The target is a tetrahaem cytochrome domain-containing protein from Sutterellaceae.

Target sequence: MTNFKTLAALMMTALMAAGTASAADGKFGADRHAAMGLTCETCHGPDKANPATPDIKTCTQCHNTKDLVEKTKDVKPTNPHVSPHYQDQLDCTNCHYMHGETENFCDQCHQFGFKVP

Starting minibinder: MNVEELARAIAEALRRNMRPPRIRRKFTFRFEGREYTIIATAIKIPGLPPSYDAKLIDPDGTIIDIEARQLSEDEYEIWIIIGNEVRIYTVRPR

Backbone model:
């Protein structure tokens, strides 16, 4: 016996659960970008079946690396946006994980200690 | 101390000791009559100049963080991290 009411209840429950998992928490980088009106498509591209993996080329469509170098020039002991190894081209996602806690990538080898917002 | 001349001595030591295929080495040099030790790792990133991470151990055992890149055959950029500051020197080893 196909129960139409049971199918409708499951769909209603799924919608309510999706609504309660909104980006309103604003804790991670992706949530902060969504709060500014950006969408998943902004970072992952238009093909939802084959989403792109964002990298420095994605981020630099809006973030200028020279401006970032200037903005953080006074961070001690060293500027996080420039180094002899990568110059200003280190992939942003090594530090700025958008769906979780950020990481100081440099401190795998150094003890610079700066925090990544 | 003349930190630019120390940077030149570091660059001379790197050029002398970090020739391919060497990736990680410990070596010494003398500067102003004192012996310094470097533990250096070569970092090769395709399309970019050779670069190095190094720890400089001064004669008193103080560890100083060094970064470097080779700009040309005869020119190095040396980054010396002292406390809460970086000092950057472009030097030509002899």
């Amino acid at each position: 016996m196909t129960n139409f009411k049971t199918l409708a209840a499951l769909m209603m429950t799924a919608l309510m659960a999706a609504g309660t998992a909104s980006a309103a928490d604003g804790k991670f980088g992706a949530d902060r970008h969504a709060a500014m009106g950006l969408t998943c498509e902004t970072c992952h591209g238009p093909d939802k079946a084959n989403p792109a993996t964002p990298d420095i080329k994605t981020c630099t469509q809006c973030h200028n690396t020279k401006d970032l170098v200037e903005k953080t020039k006074d961070v001690k002991p060293t500027n996080p946006h420039v180094s002899p190894h990568y110059q200003d081209q280190l992939d942003c996602t090594n530090c700025h994980y958008m769906h979780g806690e950020t990481e100081n990538f440099c401190d795998q080898c150094h003890q610079f200690g700066f925090k990544v917002p | 101390m003349n930190v630019e001349e120390l940077a030149r001595a570091i660059a001379e030591a790197l050029r002398r000791n970090m020739r391919p295929p060497r990736i990680r080495r410990k070596f010494t040099f003398r500067f102003e009559g004192r012996e310094y030790t470097i533990i250096a790792t070569a970092i090769k990133i395709p399309g970019l100049p050779p670069s190095y991470d190094a720890k400089l151990i001064d004669p008193d055992g103080t560890i100083i963080d060094i970064e470097a890149r080779q700009l040309s055959e005869d020119e190095y950029e040396i980054w010396i991290i002292i406390g809460n500051e970086v000092r950057i020197y472009t030097v030509r080893p002899r």

Every structure and outcome here comes from a computed prediction of the interface, and none from measured binding.

The first step, p.Asn84Phe, underperforms the starting binder in silico. It replaces a small polar amide in a binder loop with an aromatic ring. The binder has no reliable placement on the target before or after, so contacts cannot explain the result. The starting design remains the parent sequence, the one on which the next swap is made.

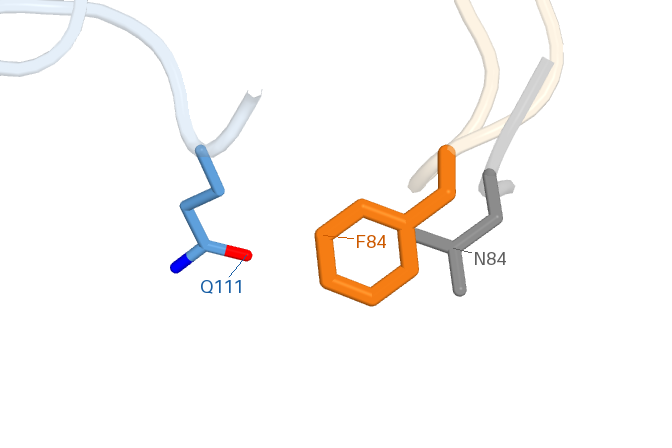
The p.Asn84Phe swap near target Gln111, with the old binder laid onto the new pose, the old side chain in gray, the new one in orange and the target residue in blue. The close-ups each come from a single predicted structure, whose polar contacts are dashed; the discussion ignores those that don't recur across predictions.

In the binder's sixth strand, p.Glu85Met is expected to reduce affinity. A negative charge gives way to a flexible, nonpolar side chain, but the binding mode stays unresolved and the swap is dropped.

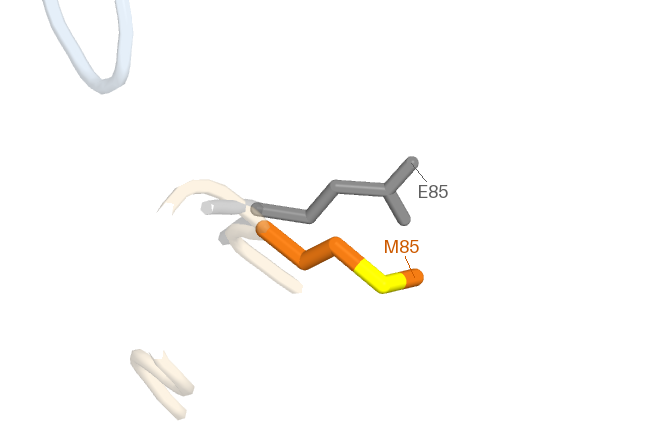
The p.Glu85Met swap, with the old binder laid onto the new pose and no target residue close enough to draw.

The loop swap p.Gly83Ser also underperforms in silico. Serine adds a hydroxyl and restricts the backbone more than glycine does, though without a dependable pose the cause is unknown.

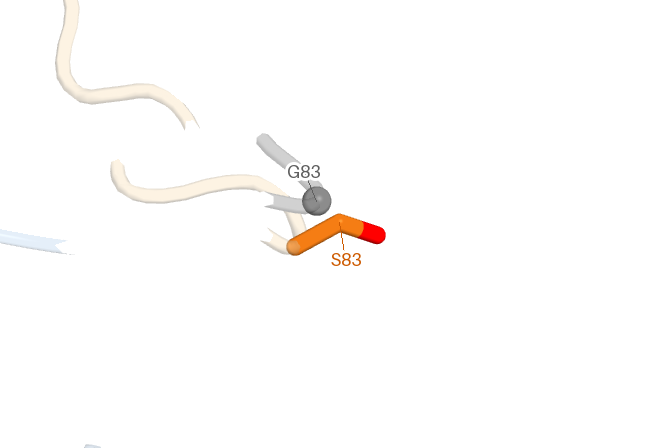
The p.Gly83Ser swap, with no target residue near enough to be shown.

With p.Pro49Asn, in another binder loop, affinity is predicted to fall. Removing the proline ring frees the backbone, and asparagine offers hydrogen bonds, yet the binder still does not settle on a site.

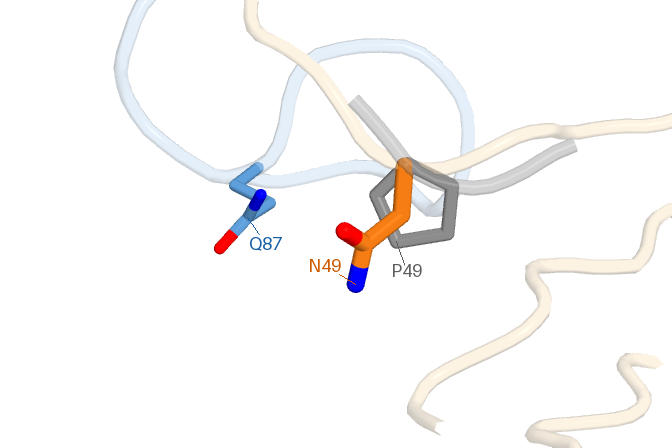
The p.Pro49Asn swap beside target Gln87.

Next, p.Asp53Met underperforms the parent sequence in silico. It trades a short carboxylate on the binder's third strand for a longer hydrophobic chain. Neither version docks convincingly, so no lost contact can be identified.

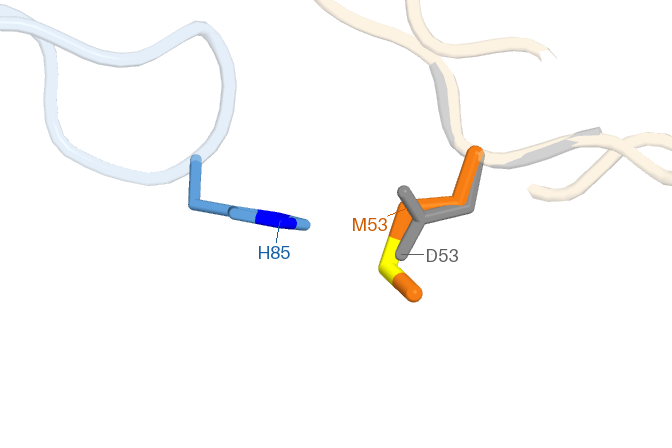
The p.Asp53Met swap near target His85, with the old binder superposed on the new pose.

On the same strand, p.Tyr52Glu is expected to weaken binding. Putting a charge in place of an aromatic ring might make the strand less stable, but that is an inference from general chemistry, with no trustworthy interface to check it against.

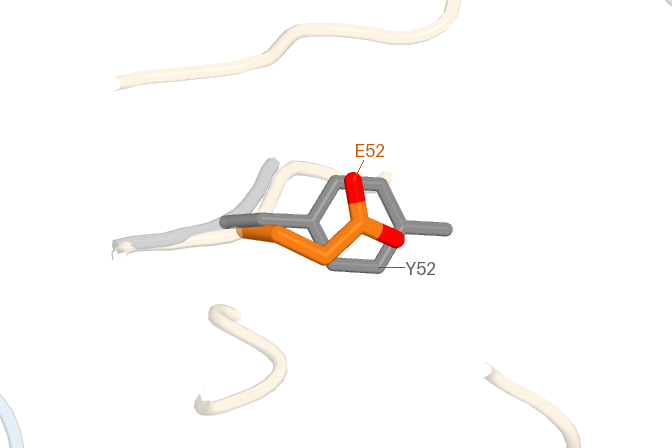
The p.Tyr52Glu swap, with the old binder superposed on the new pose and no target residue within drawing range.

The step p.Ser51Val, again on the third strand, underperforms in silico. Valine generally suits strands but lacks serine's hydrogen-bonding hydroxyl. The pose remains too uncertain to say whether that loss matters.

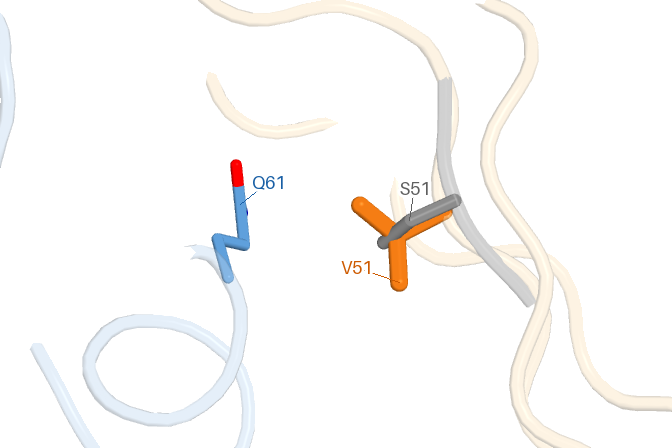
The p.Ser51Val swap near target Gln61, with the old binder laid onto the new pose.

On the binder's fourth strand, p.Asp65Tyr is expected to reduce affinity. A large aromatic side chain in place of a small acid does not produce a well-defined complex, and the parent sequence is still the starting design.

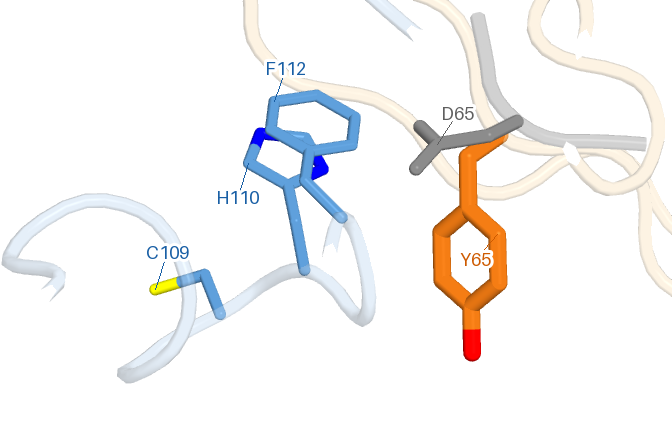
The p.Asp65Tyr swap with target Cys109, His110 and Phe112.

The loop swap p.Leu48Phe outperforms the parent sequence in silico. With leucine the binder cannot be placed reliably, whereas with phenylalanine it takes a defined pose in which Phe48 rests against target Tyr86 and Gln89. Leucine and phenylalanine are both hydrophobic, so the gain probably comes from size and shape: a broad, flat ring can lie against a tyrosine ring and a glutamine side chain. Phe48 is carried forward.

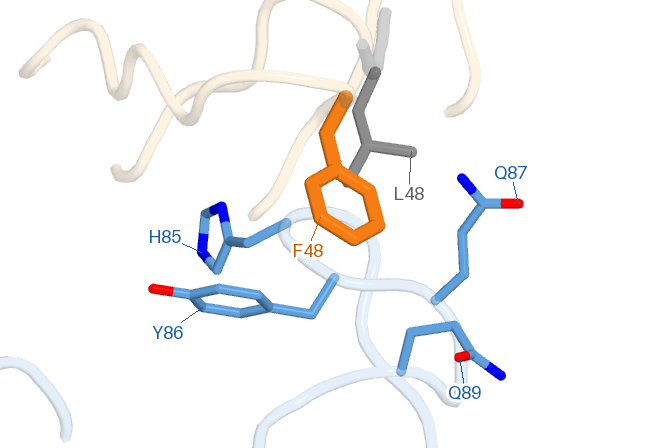
The p.Leu48Phe swap with target His85, Tyr86, Gln87 and Gln89.

Against this new parent sequence, p.Arg69Gly underperforms by a wide margin in silico. Binder Arg69, on the fourth strand, lies against target Pro84 and Gln87, and with glycine there the defined pose disappears. Arginine's long stem and polar tip plausibly suit this pairing of a proline and an amide. Glycine offers neither and may also loosen the strand, so Arg69 stays.

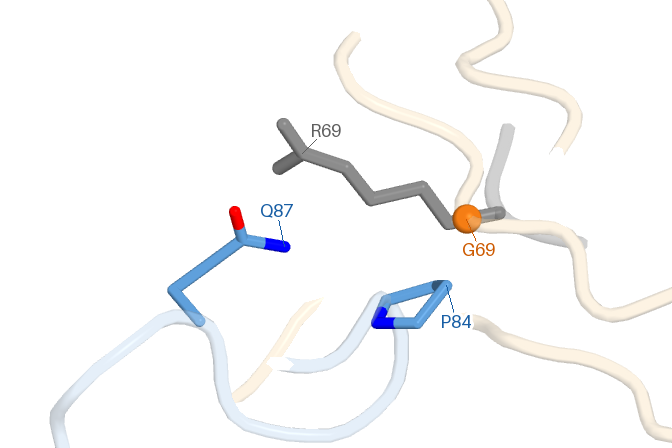
The p.Arg69Gly swap with target Pro84 and Gln87.

Two positions away, p.Glu67Met is expected to enhance affinity greatly. Binder Glu67 contacts target Pro84 and His110 and forms a hydrogen bond with target His85. Methionine keeps the Pro84 and His110 contacts, gives up the hydrogen bond and reaches target Phe112. Elsewhere, binder Glu85 loses its packing and its salt bridge with target Lys76.

The likely reading is that this patch of target rings prefers a pliable, nonpolar side chain to a carboxylate, which is costly to remove from water. Here a design can shed polar interactions and still improve substantially in the prediction. Met67 joins Phe48 in the parent sequence.

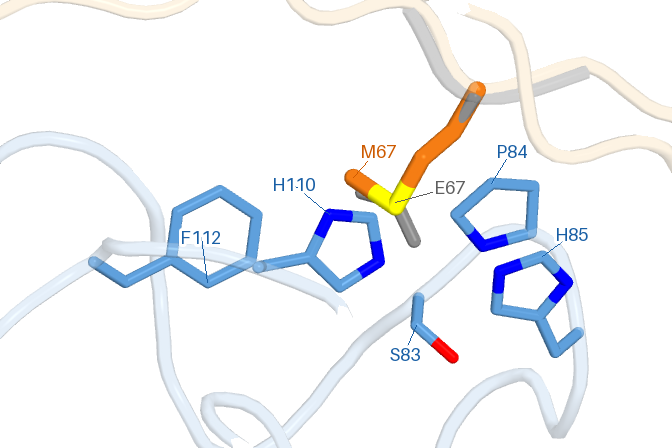
The p.Glu67Met swap with target Ser83, Pro84, His85, His110 and Phe112.

The paired step p.Ile81Leu + p.Glu85Pro heavily underperforms in silico. Little changes at either site: binder Leu81, on the fifth strand, meets target Pro77 and Phe112 as isoleucine does, and binder Pro85 only grazes target Lys76 and Pro77, as glutamate does. However, binder Asp65 loses its hydrogen bond to target His110. Proline lacks a backbone amide hydrogen and could distort the sixth strand and its neighbours, but this step does not separate the two swaps. The pair is discarded.

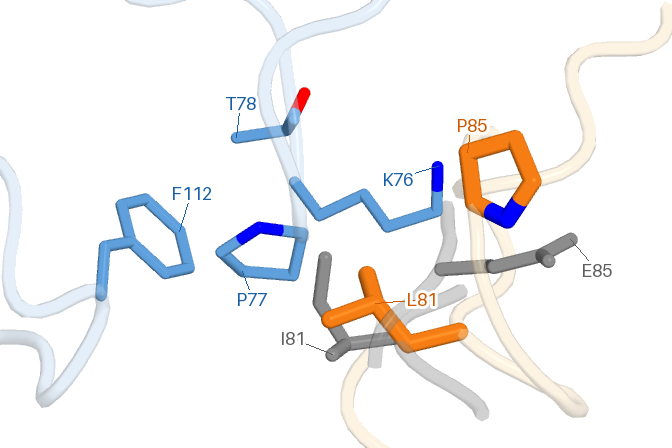
The p.Ile81Leu + p.Glu85Pro swaps with target Lys76, Pro77, Thr78 and Phe112.

Repeated on the current parent sequence, p.Glu85Met is again expected to reduce affinity. Both side chains make only glancing contact with target Lys76 and Pro77, so the contacts leave the result unexplained. An acid may simply suit a peripheral position near a lysine better than a nonpolar group does. Binder Glu85 is retained.

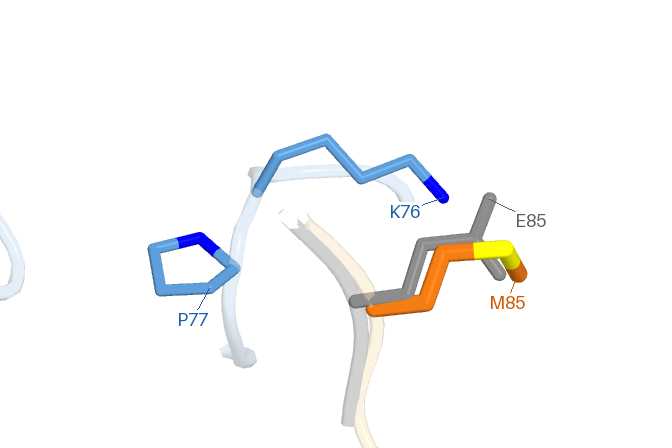
The p.Glu85Met swap with target Lys76 and Pro77.

The single swap p.Ile81Met underperforms in silico and is not kept. Methionine touches the same target residues as isoleucine, Pro77 and Phe112, so no change of partner accounts for the decline. Its more flexible, unbranched chain may cost more to hold in place while reaching nothing new.

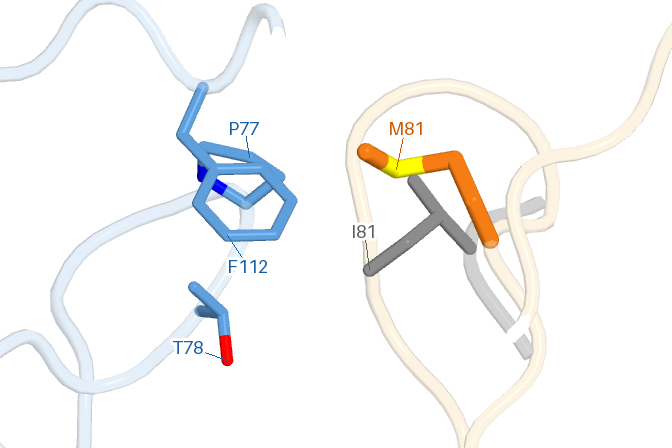
The p.Ile81Met swap with target Pro77, Thr78 and Phe112.

Also on the fifth strand, p.Glu77Ser is predicted to lower affinity. Binder Glu77 only brushes target Pro84, and the shorter serine makes no consistent contact with the target. So faint a contact is a thin explanation, and the change in charge may matter too. The parent sequence keeps its glutamate.

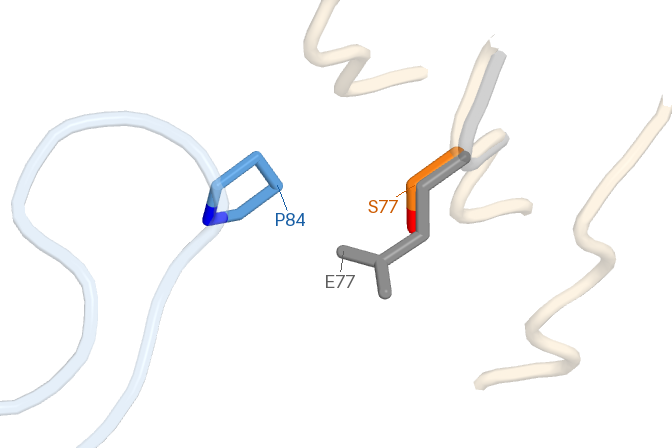
The p.Glu77Ser swap with target Pro84.

For p.Trp79Asp, the expected reduction in affinity is large. Binder Trp79, on the fifth strand, covers target Val82, Ser83 and Pro84, while the aspartate variant can no longer be placed with confidence. A small, charged side chain presumably cannot replace the wide indole surface against this largely nonpolar stretch of loop. Trp79 stays.

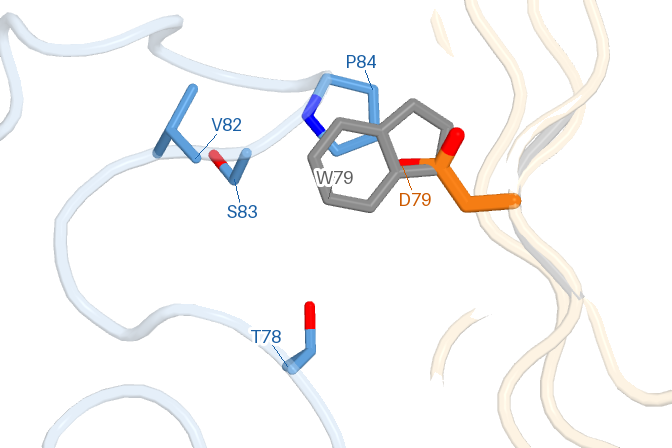
The p.Trp79Asp swap with target Thr78, Val82, Ser83 and Pro84, the variant being laid onto the earlier design's pose.

Together, p.Lys55Asn + p.Ile81Leu outperform the parent sequence in silico. On the binder's third strand, Lys55 has a marginal contact with target Cys109, and Asn55 has no persistent target partner. Binder Leu81 stays against target Pro77 but loses the contact that isoleucine makes with target Phe112.

These losses do not explain the gain, and neither swap is tested alone. Leu81 also appears in the much poorer variant with binder Pro85, so it is compatible with an improvement without being shown to cause one. Both Asn55 and Leu81 are carried forward.

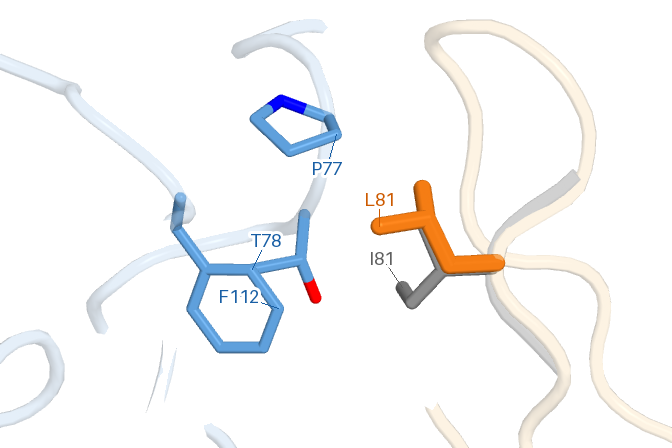
The p.Ile81Leu swap with target Pro77, Thr78 and Phe112.

The best design overall carries p.Leu48Phe + p.Lys55Asn + p.Glu67Met + p.Ile81Leu. It far outperforms the starting binder in silico, and its interface is predicted with confidence.

Final sequence: MNVEELARAIAEALRRNMRPPRIRRKFTFRFEGREYTIIATAIKIPGFPPSYDANLIDPDGTIIDIMARQLSEDEYEIWILIGNEVRIYTVRPR

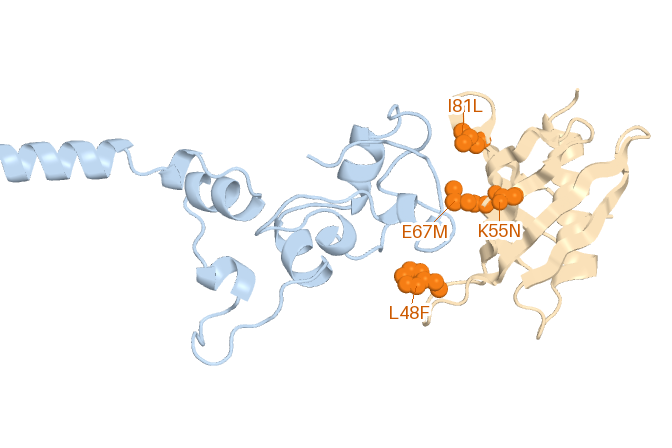
The whole final complex, with the target in pale blue, the binder in pale orange and the side chains that differ from the start as orange spheres.

The predictions favor a binder whose strands present nonpolar side chains to a target site made mostly of loops. Target Pro84 is central, contacted by binder Met67, Arg69 and Trp79. Position 67 does much better with a flexible hydrophobic chain that also reaches target His110 and Phe112 than with an acid. Position 79 appears to need a broad aromatic face for target Val82 to Pro84, and position 69 a long chain whose polar end hydrogen-bonds to target Gln87. An aromatic ring at binder position 48 is favored against target Tyr86 and Gln89. Branched hydrophobic residues complete the packing, with binder Ile43 on target His85, binder Ile45 on target His85 and Tyr86, and binder Leu81 on target Pro77.

In the final model, the target's histidines also have short polar partners. Binder Ser51 and Asp53 hydrogen-bond to target His85, and binder Asp53 and Asp65 to target His110. These look worth preserving, although the swaps at those positions all predate a defined pose and do not directly test the bonds. Binder Val86 adds a main-chain hydrogen bond with target Pro77 and sits against target Thr78.

The predictions argue most strongly against stripping the large side chains from binder positions 69 and 79. They also disfavor methionine at binder positions 81 and 85 and serine at 77, while proline at 85 is suspect on the evidence of a paired swap. Added hydrophobicity is therefore not favored everywhere: the single swaps predicted to help are those that bring a nonpolar side chain against the target's aromatic rings, Tyr86 and Phe112, where the parent sequence has no established contact from that position.